# Editing an antibody Fv against a DUF1127 protein

The target is a DUF1127 domain-containing protein from Rhodobacterales.

Target sequence: MTYANDIRSAAPASSASFGGLFKSLAERFARYKVYRETVLELSGLTDRDLADLGMSRASINAVAYEAAYGK

Starting Fv, with heavy chain (HC) and light chain (LC) each numbered sequentially: VH: DVKLVESGGGLVKLGGSLKLSCAASGFKIRFLHMSWVRQTPEKRLELVATILAFIDDTYHPDTMKGRFTISRDNAKNTLYLQMSSLKSEDTALYYCARQKNINVPALAYWGQGTTLTVSS VL: DVVMTQTPLSLPVSLGDPASISCRSSQSLLDSDGDTQLHWYLQKPGQSPKLLIYKASNRASGVPDKFSGSGSGTDFTLKISRVEAEDQGVYFCSQSLDLSITFGGGTKLEIK

This is the structural model for those sequences.
Amino acid sequence: MTYANDIRSAAPASSASFGGLFKSLAERFARYKVYRETVLELSGLTDRDLADLGMSRASINAVAYEAAYGK
Amino acid sequence: DVKLVESGGGLVKLGGSLKLSCAASGFKIRFLHMSWVRQTPEKRLELVATILAFIDDTYHPDTMKGRFTISRDNAKNTLYLQMSSLKSEDTALYYCARQKNINVPALAYWGQGTTLTVSS
Amino acid sequence: DVVMTQTPLSLPVSLGDPASISCRSSQSLLDSDGDTQLHWYLQKPGQSPKLLIYKASNRASGVPDKFSGSGSGTDFTLKISRVEAEDQGVYFCSQSLDLSITFGGGTKLEIK
């Protein structure tokens, strides 16, 4: 285990860990994508449009973060 | 500017299903919490469901759990309510409503409502 | 669930007189941000509900200053300084804590 099988050819437990890791990374990427798309959409609004939504240009990143990662 | 128009109501038999729609304009439906609120024949107002801004997380009161599903299509700017296993107490006028803004959950915008009648 | 109790259920008022409507909640409506999540709506005959007051005391857009909200914790009041015919309808209080929304039973205001 600790020799010829360094980070590369680990036993089935390592395979299960890789499967779990890929699922976790995919979920994190999906959340990040929501965050980035939300920032882009809100950044394209005028200051007045943002104010009508209860936001400011300074609050865009915080709102997008809450939308993607909060609750 | 903000306009909400409900549709899809009608007469449905006990145990039946129906899907309500709410066409929104003047804002992107993705940016704010959207709700379905019903008014019973006795004129009581009850929240049916809410879908959260930006993500599709939903809230349903315990009394509505399991039979009603709120959803939206951001490309069509349309909110939906899928109703199933309908009971006589579900007879009501169903409103689509929007929070005032992201920081104020008070329902500032309402449609005209669409009527559901559940018959035996 | 937060129970909202309104009194009176029916409120006949002479034209030009003041009116007052009470709303009581089964628990405090103060949220973690320090905001009071109590709102008032008017539903005129044949119309959808209209937001009058949000967060206990803030008038919604286009609402005349004859409408005022007050109260905190569990006890709230809507006041109308001079009732006119167009103020007739059913008034609802509502809470909005933690995505939960519940409404009072309504107060029907009529000119007598």

All the structures and binding outcomes that follow are computed predictions, and none has been measured.

## 1. HC position 54

What happens with glutamine in place of HC Phe54, in CDR-H2?

The mutant ranks worse than the starting design, which remains the running best. The phenylalanine ring lies against target Thr38, Leu42, Met55, Val63 and Ala67, a largely nonpolar patch, whereas the glutamine mutant cannot be placed reliably. A polar amide is probably a poor match for that surface.

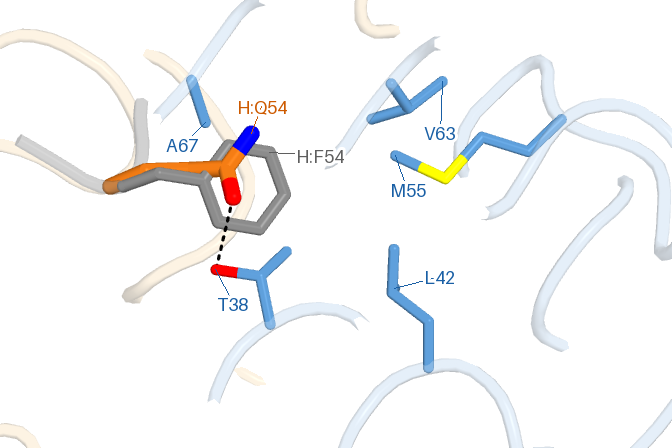
Glutamine in place of HC Phe54 near target Thr38, Leu42, Met55, Val63 and Ala67, with the old side chain gray, the new one orange and target residues blue. These views use one predicted model apiece and draw its polar contacts as dashes; only those that persist from model to model count as bonds in the text.

## 2. HC position 31

How does the design fare with leucine in place of HC Phe31, in CDR-H1?

The modelled interface improves, and this mutant becomes the running best. Leucine keeps the ring's contacts with target Glu41, Leu42 and Leu53 but gives up Leu45. Elsewhere, HC Lys28 comes to rest against target Glu41, while HC Phe54 loses target Met55. The smaller hydrophobic side chain may let the loop settle more comfortably.

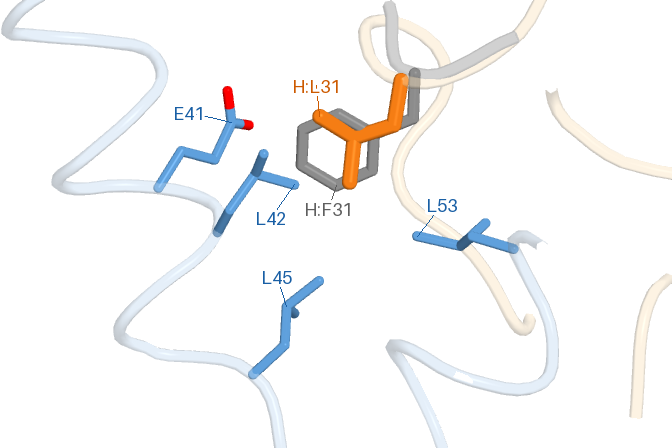
Leucine in place of HC Phe31, with target Glu41, Leu42, Leu45 and Leu53.

## 3. HC position 31

What about an isomer, isoleucine in place of HC Leu31?

It ranks lower, so leucine stays. Both side chains meet target Glu41, Leu42 and Leu53, and the contacts do not explain the difference. Isoleucine branches closer to the backbone, which may fit this site less well.

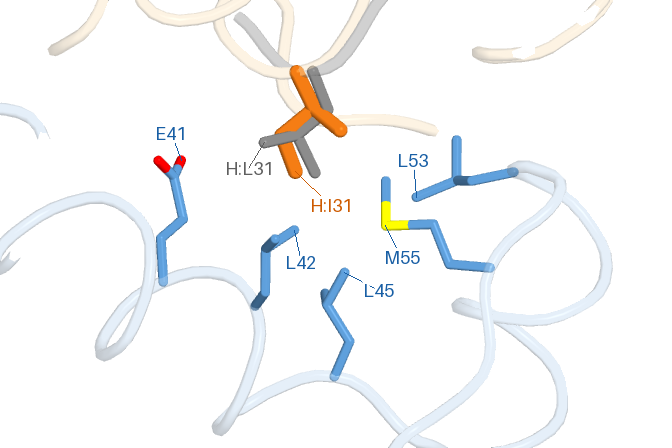
Isoleucine in place of HC Leu31, with target Glu41, Leu42, Leu45, Leu53 and Met55.

## 4. HC position 32

What would you expect from lysine in place of HC Leu32, next along CDR-H1?

This edit is predicted to be strongly deleterious and is dropped. Leucine rests against target Leu53, a pairing of nonpolar side chains, but with lysine the binder's placement becomes uncertain. The cost of bringing a charge against that leucine is a plausible cause.

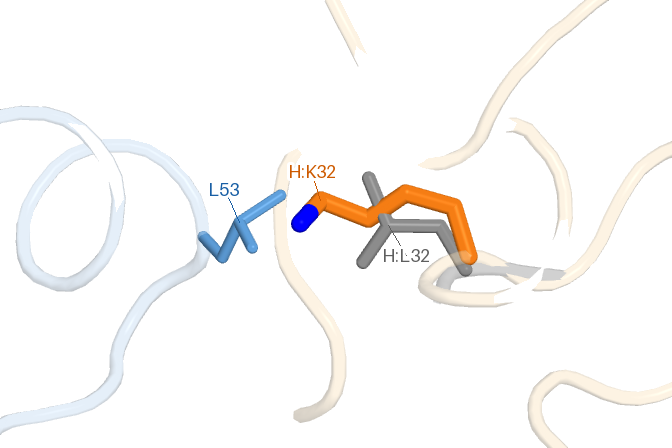
Lysine in place of HC Leu32, laid onto the earlier design's pose beside target Leu53.

## 5. HC position 100

How does leucine in place of HC Lys100, in CDR-H3, compare?

It is predicted to be about neutral, and the running best keeps lysine. Either residue only grazes target Asp52. Although lysine and aspartate carry opposite charges, so marginal an encounter seems to contribute little.

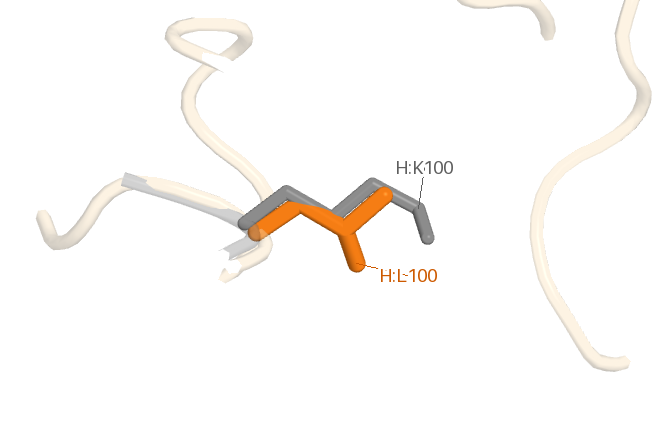
Leucine in place of HC Lys100, with no target residue close enough to be drawn.

## 6. HC positions 30 and 31

What follows from tyrosine in place of HC Arg30 together with methionine in place of HC Leu31?

The mutant ranks far worse, and neither CDR-H1 edit is kept. In the running best, the arginine forms a hydrogen bond to target Thr38 and a salt bridge with target Glu41, while the leucine sits against target Glu41, Leu42 and Leu53. The mutant has no dependable docked arrangement. Tyrosine cannot supply the salt bridge, but the effects of the paired edits cannot be separated.

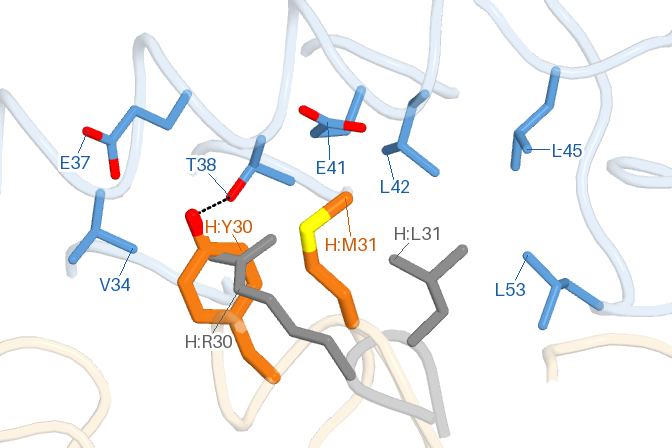
Tyrosine in place of HC Arg30 and methionine in place of HC Leu31, with target residues including Thr38, Glu41, Leu42 and Leu53.

## 7. HC positions 54 and 55

Back in CDR-H2, what about methionine in place of HC Phe54 and valine in place of HC Ile55?

This mutant is superior by the score, and both edits enter the running best. Methionine covers target Thr38, Val63 and Ala67, as the ring does. Valine, like isoleucine, brushes target Val34 and Ala67, and it also skims Arg31. HC Arg30 now nestles against target Thr38 besides hydrogen bonding to it. A flexible nonpolar chain may adapt well to this helical surface, though neither edit can be credited alone.

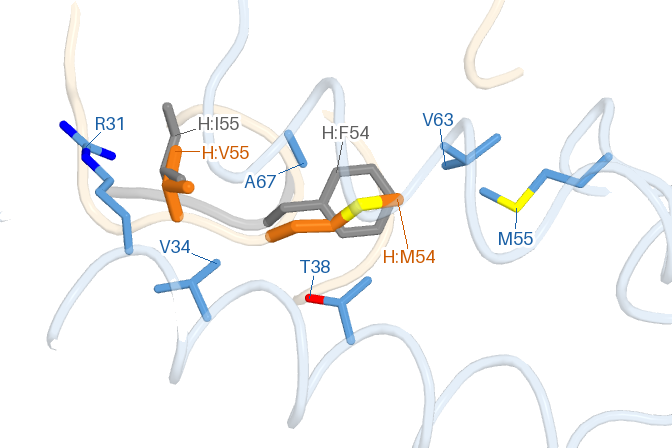
Methionine in place of HC Phe54 and valine in place of HC Ile55, with target Arg31, Val34, Thr38, Met55, Val63 and Ala67.

## 8. HC positions 53 and 100

Where does a mutant with proline in place of HC Ala53 and leucine in place of HC Lys100 stand?

It ranks lower and is set aside. In CDR-H2, alanine's faint contact with target Ala67 gives way to a proline with no consistent partner. HC position 100 still only grazes target Asp52. Since that leucine alone is about neutral in an earlier background, proline is the likelier cause, perhaps because it constrains the loop's backbone.

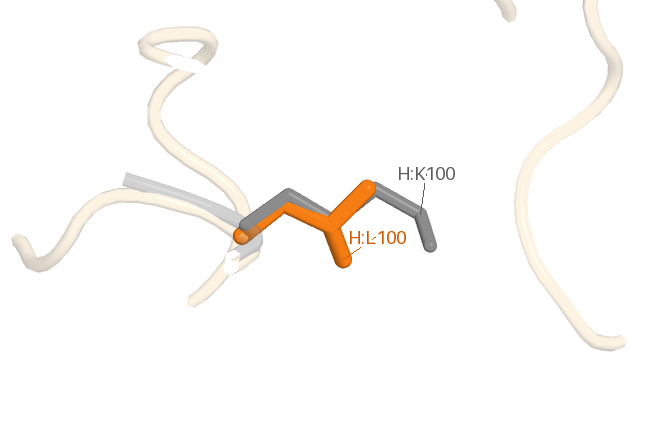
Leucine in place of HC Lys100, with no target residue near enough to appear.

## 9. HC position 32

What does isoleucine in place of HC Leu32 do?

The edit is predicted to be beneficial and joins the running best. Old and new side chains both lean on target Leu53, so the contacts offer no explanation. A subtle difference in shape may be responsible. The same exchange ranks lower at HC position 31, so the preference between these isomers depends on the site.

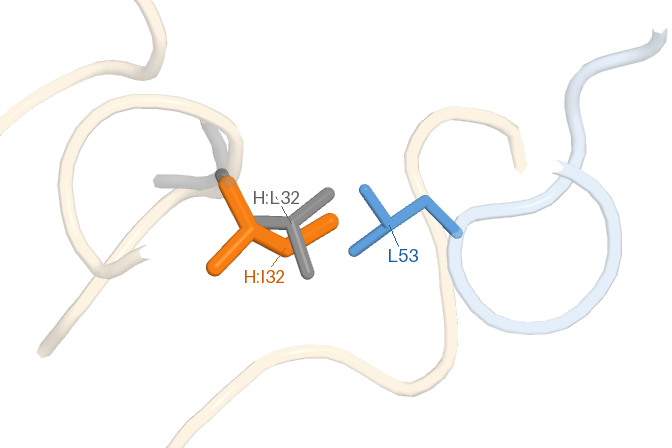
Isoleucine in place of HC Leu32, beside target Leu53.

## 10. HC positions 28 and 52

How about histidine in place of HC Lys28, in CDR-H1, with isoleucine in place of HC Leu52, in CDR-H2?

The ranking is essentially unchanged, and neither edit is carried forward. In the running best, lysine only skims target Glu41 and Leu45, whereas histidine presses against both and hydrogen bonds to Glu41. HC position 52 has no lasting target contact with either residue. Added contacts, then, need not lift a design's rank.

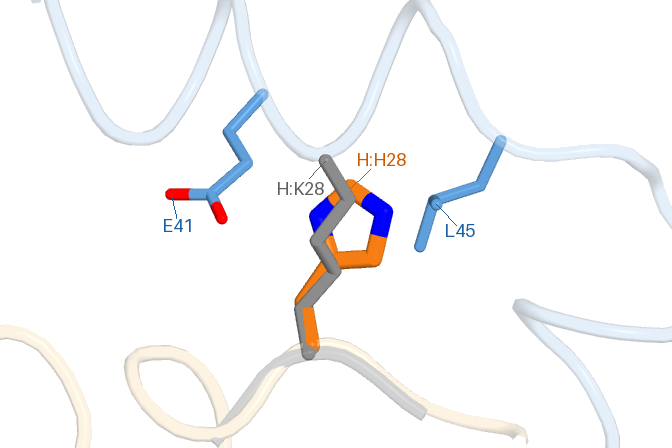
Histidine in place of HC Lys28, with target Glu41 and Leu45.

## 11. HC positions 30 and 32

What if CDR-H1 has tyrosine in place of both HC Arg30 and HC Ile32?

The modelled interface deteriorates sharply, and the running best stands. Arginine engages target Thr38 and Glu41, and isoleucine meets target Leu53, but the tyrosine mutant cannot be positioned with confidence. Lost charge, added bulk or both could be responsible.

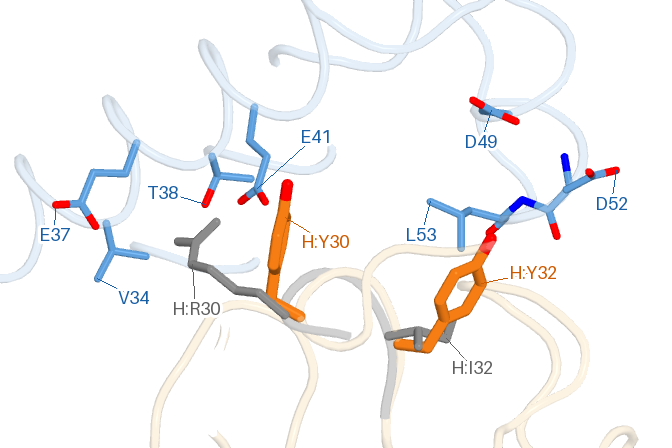
Tyrosine in place of HC Arg30 and HC Ile32, laid onto the earlier design's pose, with target residues including Thr38, Glu41, Asp49, Asp52 and Leu53.

## 12. HC positions 31 and 32

What comes of phenylalanine in place of HC Leu31 and leucine in place of HC Ile32, the starting residues at these sites?

The mutant is far inferior by the score and is discarded. HC position 31 still meets target Glu41, Leu42 and Leu53, and HC position 32 still meets target Leu53, so the partners do not account for the fall. The result agrees with mutants 2 and 9, however, and suggests that exact side-chain shape matters here.

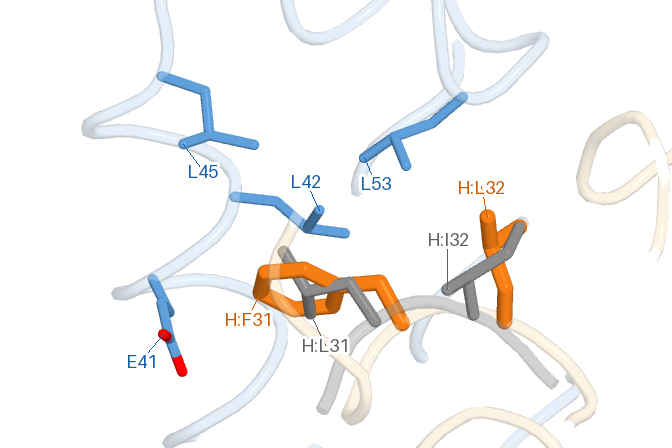
Phenylalanine in place of HC Leu31 and leucine in place of HC Ile32, with target Glu41, Leu42, Leu45 and Leu53.

## 13. HC positions 98 and 102

In CDR-H3, what is the effect of leucine in place of HC Arg98 and proline in place of HC Ile102?

The pair ranks far lower and is not kept. Arginine's light contact with target Asp52 and Leu53 disappears. Isoleucine makes a backbone-to-backbone hydrogen bond with target Leu53 and lies against Gly54 and Met55, whereas proline merely brushes Leu53. The binder shifts: HC Asn103 loses its hydrogen bond to the backbone of target Gly54, and HC Asn101 gains one to the backbone of target Asp52. Proline, rigid and lacking an amide hydrogen, plausibly disrupts the backbone pairing, although the other edit may contribute.

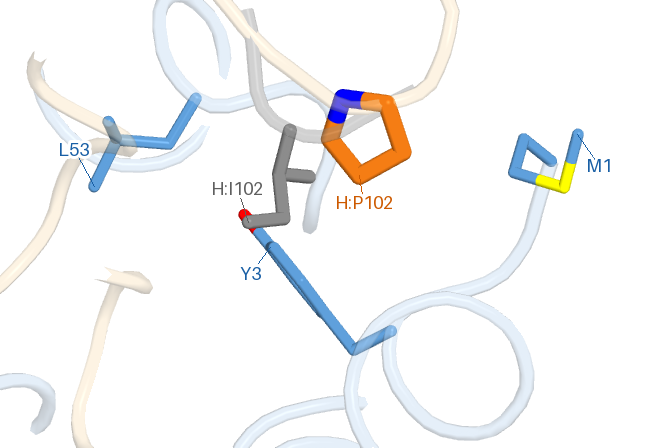
Proline in place of HC Ile102, with the old binder laid onto the new pose and target Met1, Tyr3 and Leu53 drawn.

## 14. HC position 30

How does threonine in place of HC Arg30 perform?

It ranks far worse, so arginine stays. Threonine makes no sustained contact with the target, forfeiting the salt bridge with target Glu41 and the hydrogen bond and packing at Thr38. This single edit isolates the position, and suggests that arginine's reach and positive charge are what suit this helix.

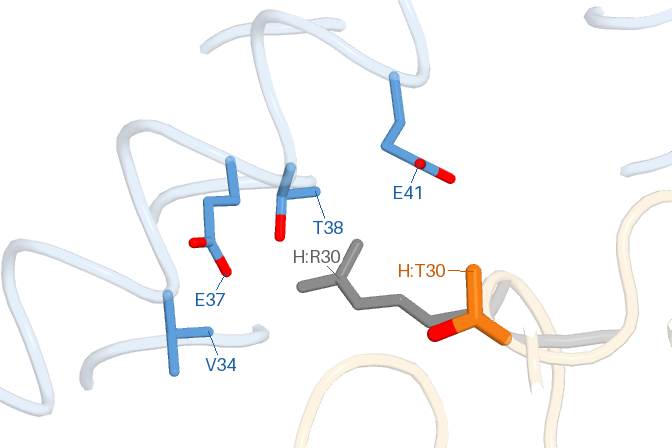
Threonine in place of HC Arg30, with target Val34, Glu37, Thr38 and Glu41.

## 15. HC positions 30 and 101

What happens with tyrosine in place of both HC Arg30, in CDR-H1, and HC Asn101, in CDR-H3?

The combination is predicted to be strongly deleterious, and the running best is unchanged. The edits remove the arginine that engages target Thr38 and Glu41 and the asparagine that lies against target Leu53 and Gly54, and no trustworthy placement emerges. Every mutant lacking HC Arg30 ranks far worse, so this one says little about HC position 101 itself.

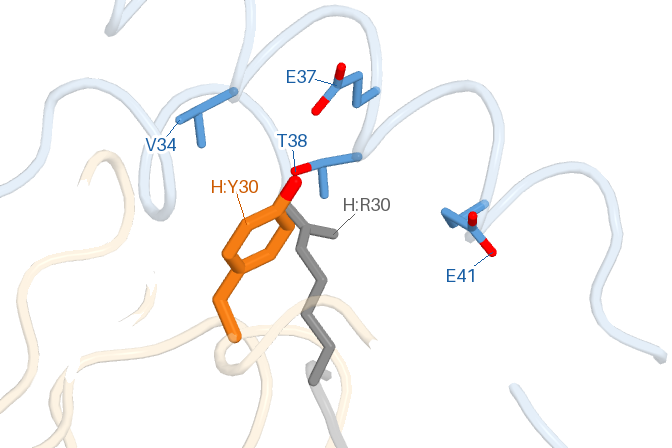
Tyrosine in place of HC Arg30, with target Val34, Glu37, Thr38 and Glu41.

## The resulting design and what the target wants

The overall best is mutant 9, which ranks far higher than the start and has a confidently predicted interface. Its HC carries leucine in place of Phe31, isoleucine in place of Leu32, methionine in place of Phe54 and valine in place of Ile55. The LC is unchanged.

Final sequence: VH: DVKLVESGGGLVKLGGSLKLSCAASGFKIRLIHMSWVRQTPEKRLELVATILAMVDDTYHPDTMKGRFTISRDNAKNTLYLQMSSLKSEDTALYYCARQKNINVPALAYWGQGTTLTVSS VL: DVVMTQTPLSLPVSLGDPASISCRSSQSLLDSDGDTQLHWYLQKPGQSPKLLIYKASNRASGVPDKFSGSGSGTDFTLKISRVEAEDQGVYFCSQSLDLSITFGGGTKLEIK

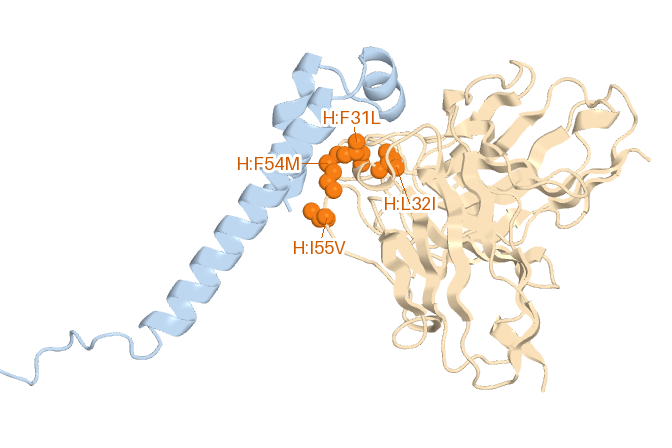
The whole final complex, with the target pale blue, the binder pale orange and the side chains that differ from the start as orange spheres.

The HC loops carry the modelled interface. In CDR-H1, the predictions favor the long, positively charged HC Arg30 facing target Thr38 and Glu41. Beside it they favor aliphatic side chains of particular shapes: HC Leu31 against target Glu41, Leu42 and Leu53, and HC Ile32 against target Leu53.

In CDR-H2, they favor a nonpolar side chain over target Thr38, Val63 and Ala67, with HC Met54 alongside Val55 the best combination tried. In CDR-H3, HC Asn101, Ile102 and Asn103 hold the target's Leu53 to Met55 stretch through packing and hydrogen bonds to its backbone, although none of them is edited alone.

The predictions argue against replacing HC Arg30, putting glutamine at HC position 54 or lysine at 32, and using phenylalanine or isoleucine at 31. More tentatively, because the evidence comes from paired edits, they also disfavor proline at HC positions 53 and 102.